The starting design was a 119-residue nanobody set against a helical face of an ANTAR domain-containing protein from Microbacteriaceae.

Target sequence: MPESSGAGTAAQRDQPLTEDHQMTEAQKVADIIARTSTEFSGRAEAMISATLIARFAESGLDISSVEAARVAHDIALAPKLRDTLDD

Starting nanobody: QVQLVESGGGLVQAGGSLRLSCTASGRTFGLKQRAWFRQAPGKEREFLATVNWDTGNTYYMDSVKGRFTISRDKGKNTVYLQMDSLKPEDTAVYYCTAFSPSRPDFAYWGQGTQVTVSS

Predicted structure:
């Protein structure tokens, strides 16, 4: 299941100074979106939206309704890599 | 194991209000989110609002923000959706859900309650 995006090995970014065992806000956002995309690509947009919003809130992050819907829409339209079985 | 029962739906005139209830029973440990969705005939299910069971923090989608209010009563294991300023386009079956953001594929759903808004 090769995702076509960026190979996934983000080269180490130059992250100066401020982080020890803590993720930056940008790293948290990217992690939530990546995990949700892996788990729910091709799934119902509404449940993806609810999941994103809840995960952002648990991490102390804000996301607008428009952005949550936009990200959820992209994840819902991603090529399905899992079986076609329904729940 | 977990059952959710919605109630409070019905027929209401445009501009009116309804309060929906969703009472949970069974083992709800770890199901920290309660949410409302709706589905109109021929449309995809739409997420509306969620509340964190432990903190009470809420989130609303723009389509209902300012008109709908989600709340919970922990003592009654119940989540509510107060719907004000109802419009005909709010006509749908309304579903409550309980889920964990860690395992959203194991969400529990109620059977739904019909809301019909006449013009």
């Amino acid at each position: 299941m090769p995702e076509s995006s960026g190979a996934g090995t983000a080269a180490q970014r130059d992250q100066p100074l401020t982080e020890d065992h803590q993720m930056t806000e940008a790293q948290k956002v990217a992690d939530i979106i990546a995990r949700t995309s892996t788990e729910f690509s091709g799934r119902a947009e509404a449940m993806i939206s609810a999941t994103l919003i809840a995960r952002f809130a648990e991490s102390g992050l804000d996301i607008s309704s428009v952005e949550a819907a936009r990200v959820a829409h992209d994840i819902a339209l991603a090529p399905k890599l899992r079986d076609t079985l329904d729940d | 194991q977990v059952q959710l029962v919605e109630s409070g739906g019905g027929l209401v005139q445009a501009g009116g209000s309804l309060r929906l209830s969703c009472t949970a029973s069974g083992r709800t440990f770890g199901l920290k989110q309660r949410a409302w969705f709706r589905q109109a005939p021929g449309k995809e299910r739409e997420f509306l609002a969620t509340v964190n069971w432990d903190t009470g923090n809420t989130y609303y989608m723009d389509s209902v923000k300012g008109r709908f209010t989600i709340s919970r009563d922990k003592g009654k294991n119940t989540v509510y959706l107060q719907m004000d300023s109802l419009k005909p386009e709010d006509t749908a079956v309304y579903y409550c859900t309980a889920f964990s953001p860690s395992r959203p594929d194991f969400a529990y759903w109620g059977q739904g309650t019909q809301v019909t808004v006449s013009s």

Residues are numbered sequentially along each chain, not by an antibody scheme. All structures and binding effects here were computed, and however believable, they remain predictions without measurement.

The nanobody's framework residues Phe37, Phe47 and Trp109 covered a hydrophobic stretch of the target running from Ala46 to Ile53, with Met61 and Asp62 beside target Ser65. Gln33 in CDR1 touched target Ala54, and Tyr59 in CDR2 lay against Ile53. From CDR3, Phe99, Pro101 and Pro104 reached a surface spanning target Phe40 to Glu58.

The first mutant, Pro101→Asp/Ser102→Ile, was predicted to bind worse than the starting design. Pro101 had rested on target Ala54 and Glu58, and aspartate kept only the backbone hydrogen bond to Arg55. Isoleucine, like serine, merely grazed Arg55. Contacts shifted elsewhere too, with the binder's Phe47 losing target Ala46 and Ser49. Losing the proline's packing may have mattered, but the two mutations were not separated.

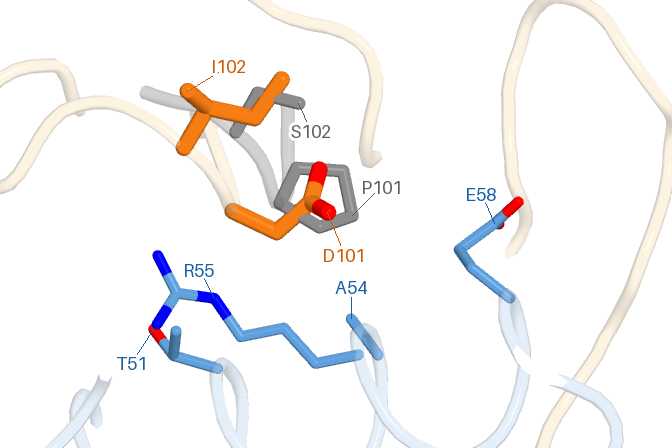
Pro101→Asp/Ser102→Ile near target Ala54, Arg55 and Glu58, with old side chains gray, new ones orange and target residues blue. Only one of the repeated predictions is pictured each time, with dashes for its possible hydrogen bonds; the description keeps to bonds found in a majority of the models.

Tyr59→Met/Phe99→Gln sent computed binding sharply down, and no reliable pose emerged. Tyr59 had hydrogen-bonded to the backbone of target Ile63 and Ser65, while Phe99 had covered Met47, Ala50 and Ala54. The mutant removed both a hydroxyl and a nonpolar cover, and either loss could have been responsible.

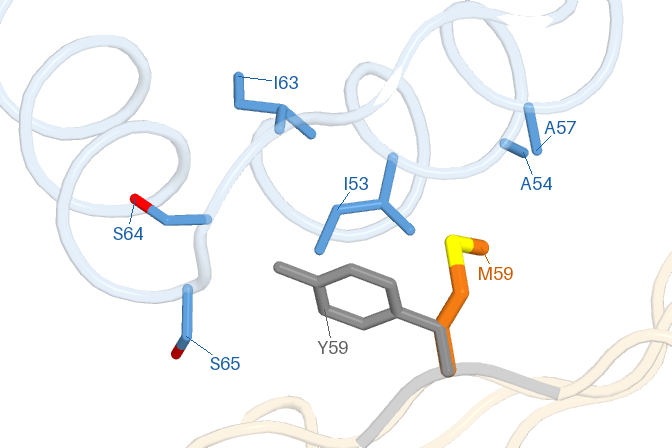
Tyr59→Met, overlaid on the earlier design's pose, near target Ile53, Ile63 and Ser65.

Phe99→Trp was strongly disfavored by the calculation, which could not place the nanobody with confidence. Tryptophan is also aromatic, so the likely problem was fitting its larger ring into the space over target Met47, Ala50 and Ala54.

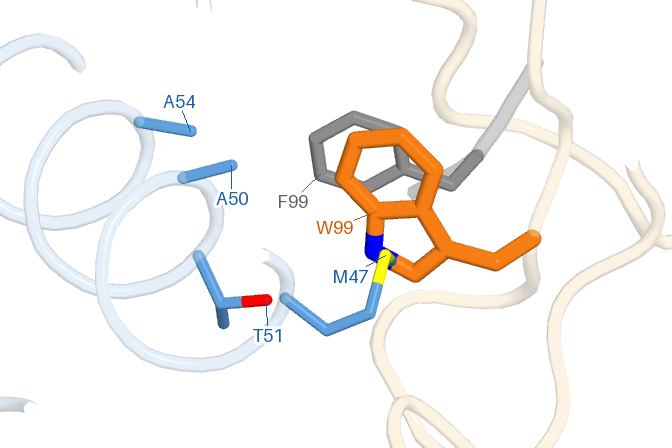
Phe99→Trp beside target Met47, Ala50, Thr51 and Ala54.

With Pro104→Trp, predicted binding was greatly reduced and the pose was again uncertain. The compact proline had nestled against target Phe40 and Thr51. A bulky indole may not fit there, and removing proline could also change the loop's shape.

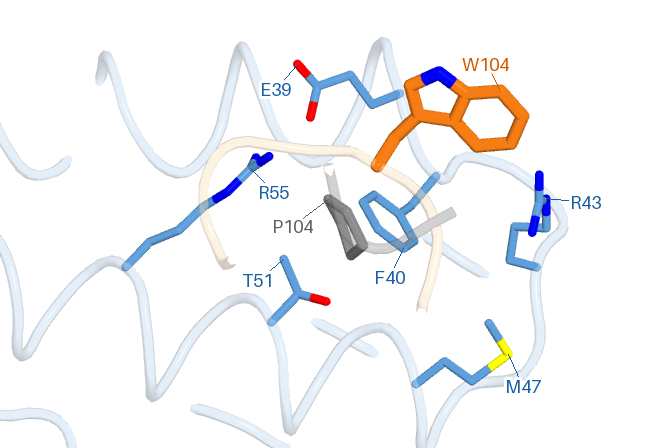
Pro104→Trp with target Glu39, Phe40, Met47 and Thr51 among its surroundings.

Ser102→Asp was predicted to be beneficial, and this mutant became the current lead. Serine had only brushed target Arg55, whereas aspartate sat near Glu58, a normally unfavorable pairing of like charges. Binder Pro104 traded target Thr51 for Glu39, and Pro101 lost Glu58. These contacts do not explain the gain.

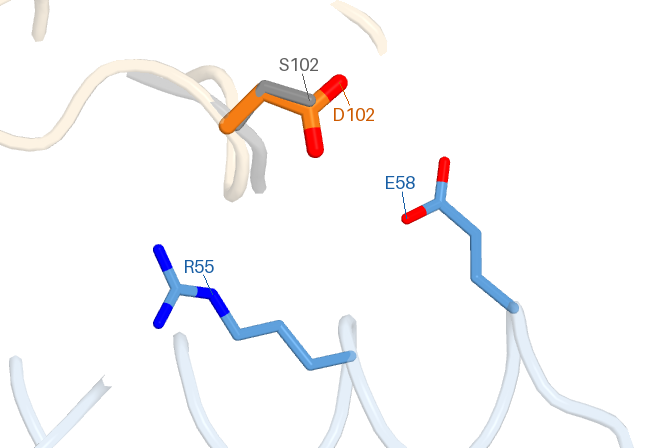
Ser102→Asp next to target Arg55 and Glu58.

On that new background, Pro101→Ile/Pro104→Trp was predicted to bind far worse and gave no dependable pose. The prolines had touched target Ala54 and Arg55 from position 101, and Glu39 and Phe40 from 104. Since Trp104 had already been very costly alone, little could be concluded about Ile101.

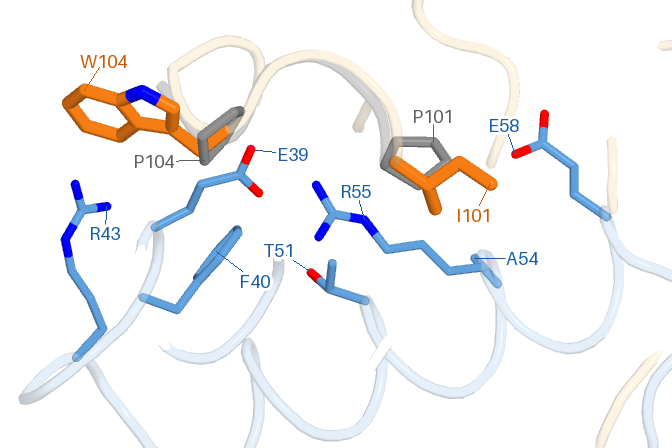
Pro101→Ile/Pro104→Trp, superimposed on the earlier design's pose, near target Glu39, Phe40, Ala54 and Arg55.

Computed binding also fell steeply with Pro104→Leu. Leucine kept the contact with target Glu39 but lost Phe40, and the binder's Phe99 came away from Met47, although Phe106 moved onto it. Even a medium-sized side chain seemed enough to rearrange CDR3.

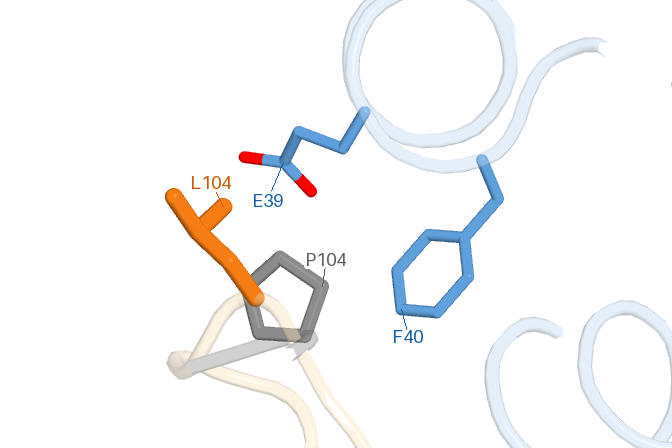
Pro104→Leu beside target Glu39 and Phe40.

Tyr59→Leu was predicted to be highly deleterious, leaving no trustworthy pose. In the current lead, the tyrosine lay on target Ile53 and hydrogen-bonded to Ile63 and Ser65. Leucine cannot make those bonds, and its branched shape may also have suited the surface poorly.

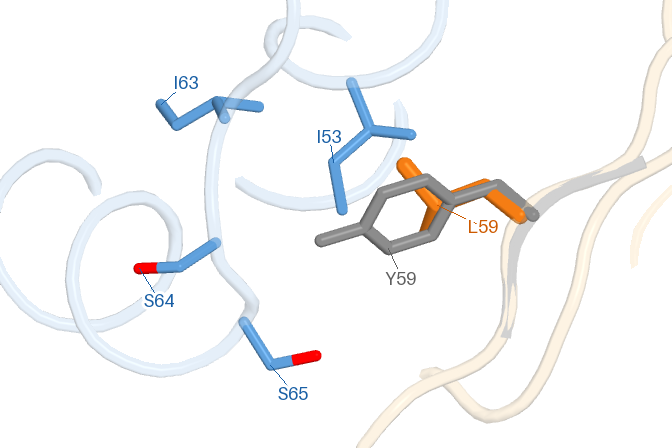
Tyr59→Leu, placed on the earlier design's pose, near target Ile53, Ile63, Ser64 and Ser65.

Pro104→Ala/Ala107→Gln improved predicted binding, and both mutations were carried forward. Alanine preserved the proline's contacts with target Glu39 and Phe40, suggesting that small size mattered more than the ring. Glutamine's longer chain lay against target Met47, which Ala107 had hardly reached. Binder Asp62 lost its hydrogen bond to Ser65. Neither mutation was tested alone, so the credit belongs to the pair.

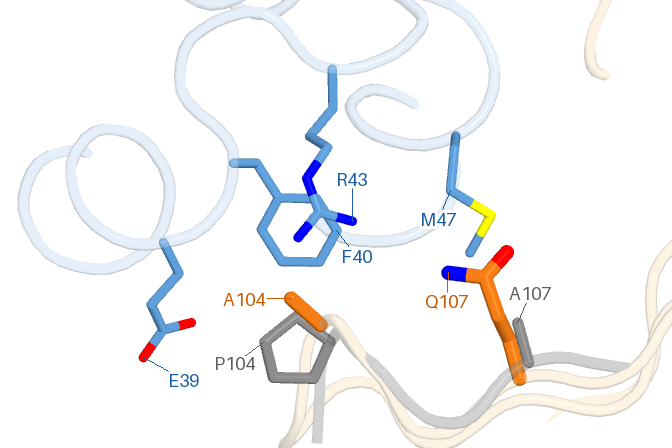
Pro104→Ala/Ala107→Gln with target Glu39, Phe40, Arg43 and Met47.

Gln33→Trp was favored by the calculation and joined the current lead. Glutamine had touched only target Ala54, but tryptophan spread across Ala54, Ala57 and Glu58 and hydrogen-bonded to Glu58. Alanines leave a helix surface open to a broad ring, and the indole NH can donate to a carboxylate, which plausibly explains the gain. Binder Asp62 regained its bond to Ser65, while Tyr59 picked up Ala57 and gave up its bond to Ile63.

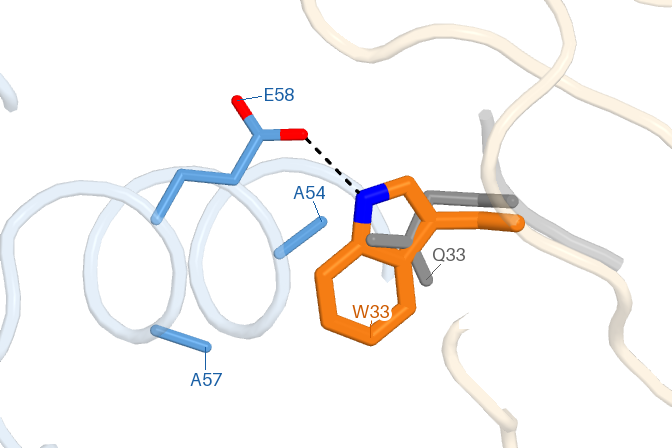
Gln33→Trp against target Ala54, Ala57 and Glu58.

Phe29→Ser left predicted binding essentially unchanged and was not kept. Neither side chain at this CDR1 position made lasting contact with the target.

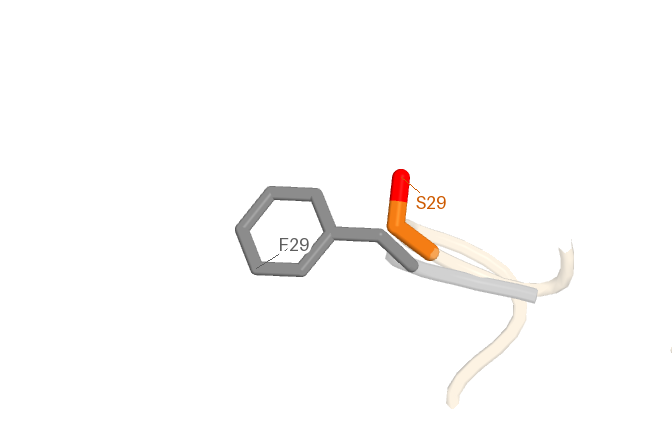
Phe29→Ser, with no target residue near enough to draw.

Arg103→Ser was predicted to be neutral, so arginine stayed. Both residues only skimmed target Phe40 and Arg55. A like-charge approach between binder Glu44 and target Glu45 disappeared, with no evident benefit.

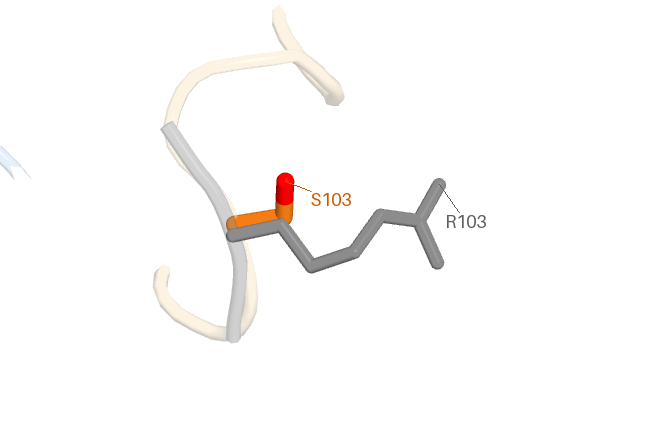
Arg103→Ser, with no target residue within drawing range.

Asn57→Lys made little difference to computed binding and was set aside. This CDR2 position had no stable target contact before or after, so the added positive charge apparently found no partner.

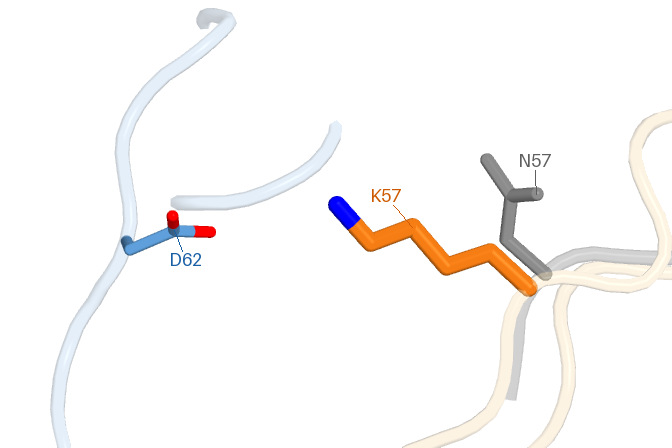
Asn57→Lys near the target's Asp62.

Phe99→Gly was predicted to bind much worse. Without a side chain, the position lost target Met47, Ala50 and Ala54, and binder Gln107 also left Met47. The binder's Asp105 and Phe106 made new contacts with Phe40 and Ala50, respectively, but these evidently could not replace the buried ring.

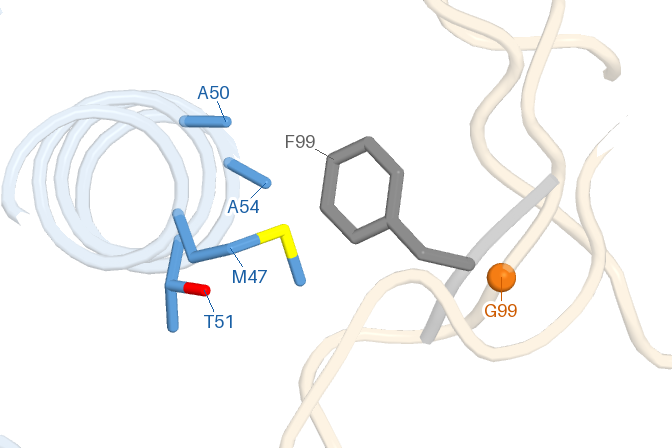
Phe99→Gly facing target Met47, Ala50, Thr51 and Ala54.

Tyr59→Met, now on its own, was predicted to bind about as well as the current lead, which kept its tyrosine. Methionine held the same contacts with target Ile53 and Ala57, and binder Lys32 formed a salt bridge with Glu58. Tyr59 no longer made its hydrogen bonds in this background, so a flexible nonpolar chain may have sufficed. That points toward Phe99→Gln as the trouble in the earlier double mutant, although the backgrounds differed.

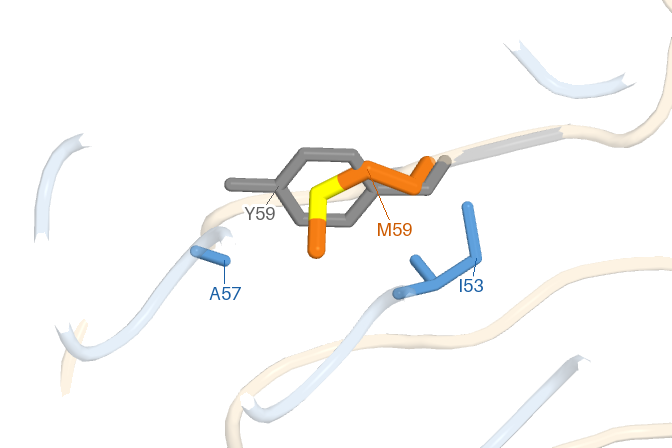
Tyr59→Met alongside target Ile53 and Ala57.

For Asp102→Gln, computed binding held about level, and aspartate was retained. Glutamine removed the like-charge pairing with target Glu58 and made only glancing contact with Glu39 and Arg55. A negative charge therefore did not seem essential here.

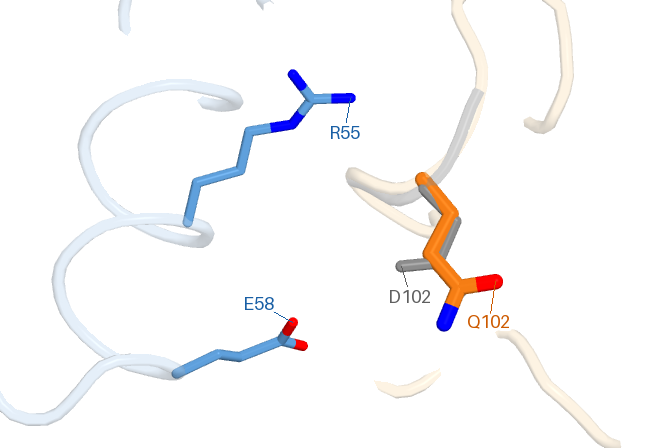
Asp102→Gln near target Arg55 and Glu58.

Thr58→Ala/Arg103→Ser was neutral in the calculation and was not adopted. Binder position 58 had no persistent target contact with either residue, and position 103 again stayed at the fringe of Phe40 and Arg55.

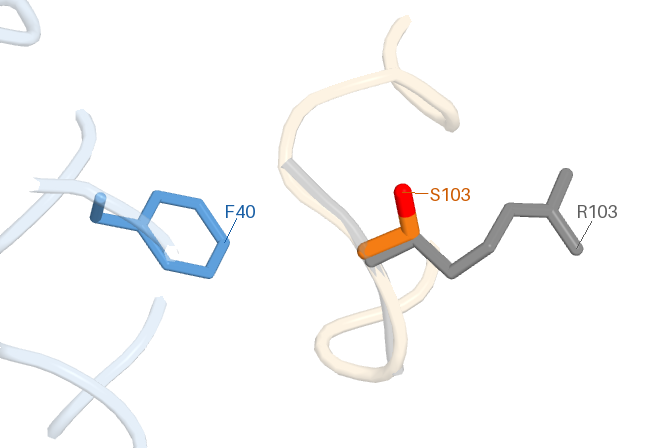
Arg103→Ser near target Phe40.

Phe99→Val cut predicted binding drastically, and the pose could not be assigned with confidence. Valine is hydrophobic but probably too short to span target Met47, Ala50 and Ala54. With larger and smaller replacements both disfavored, phenylalanine appeared to be a close fit.

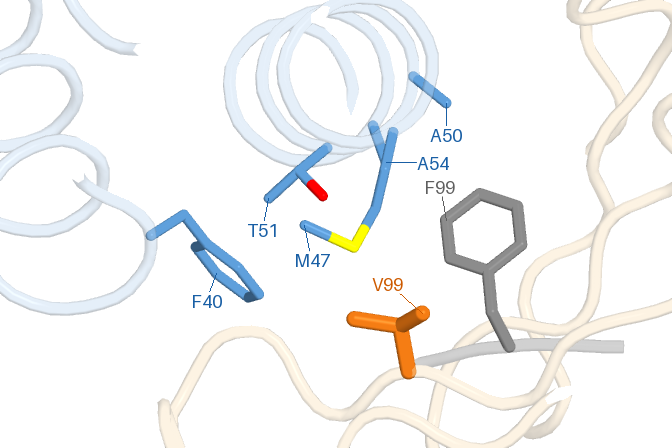
Phe99→Val with target Phe40, Met47, Ala50, Thr51 and Ala54.

The best design overall carried Gln33→Trp/Ser102→Asp/Pro104→Ala/Ala107→Gln. It was predicted to bind far better than the start, with a confidently modelled interface.

Final nanobody: QVQLVESGGGLVQAGGSLRLSCTASGRTFGLKWRAWFRQAPGKEREFLATVNWDTGNTYYMDSVKGRFTISRDKGKNTVYLQMDSLKPEDTAVYYCTAFSPDRADFQYWGQGTQVTVSS

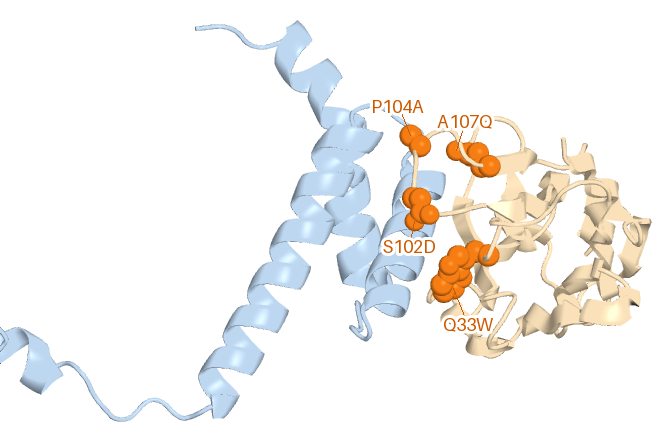
The whole final complex, with the target pale blue, the binder pale orange and side chains that differ from the start as orange spheres.

For this target, the predictions favor a close-fitting nonpolar cover over the helix face from Ala46 to Ala57. Phenylalanine at binder position 99 sat at its center, flanked by Phe37, Phe47 and Trp109, which were never varied. Tryptophan at 33 extended the cover and hydrogen-bonded to target Glu58. Position 104 favored a small residue, proline or alanine, against target Phe40, and glutamine at 107 reached Met47 as part of a favored pair. Position 59 suited tyrosine over target Ile53, or methionine in the improved background. At 102, aspartate was favored over serine for unclear reasons, and glutamine did about as well as aspartate.

The calculations argue against tryptophan, valine or glycine at 99, bulk at 104 and, where it was tested, leucine at 59. Proline remains the safer choice at 101, though it was only replaced in double mutants. Mutations at binder positions 29, 57, 58 and 103, which had little or no contact with the target, offered no predicted gain.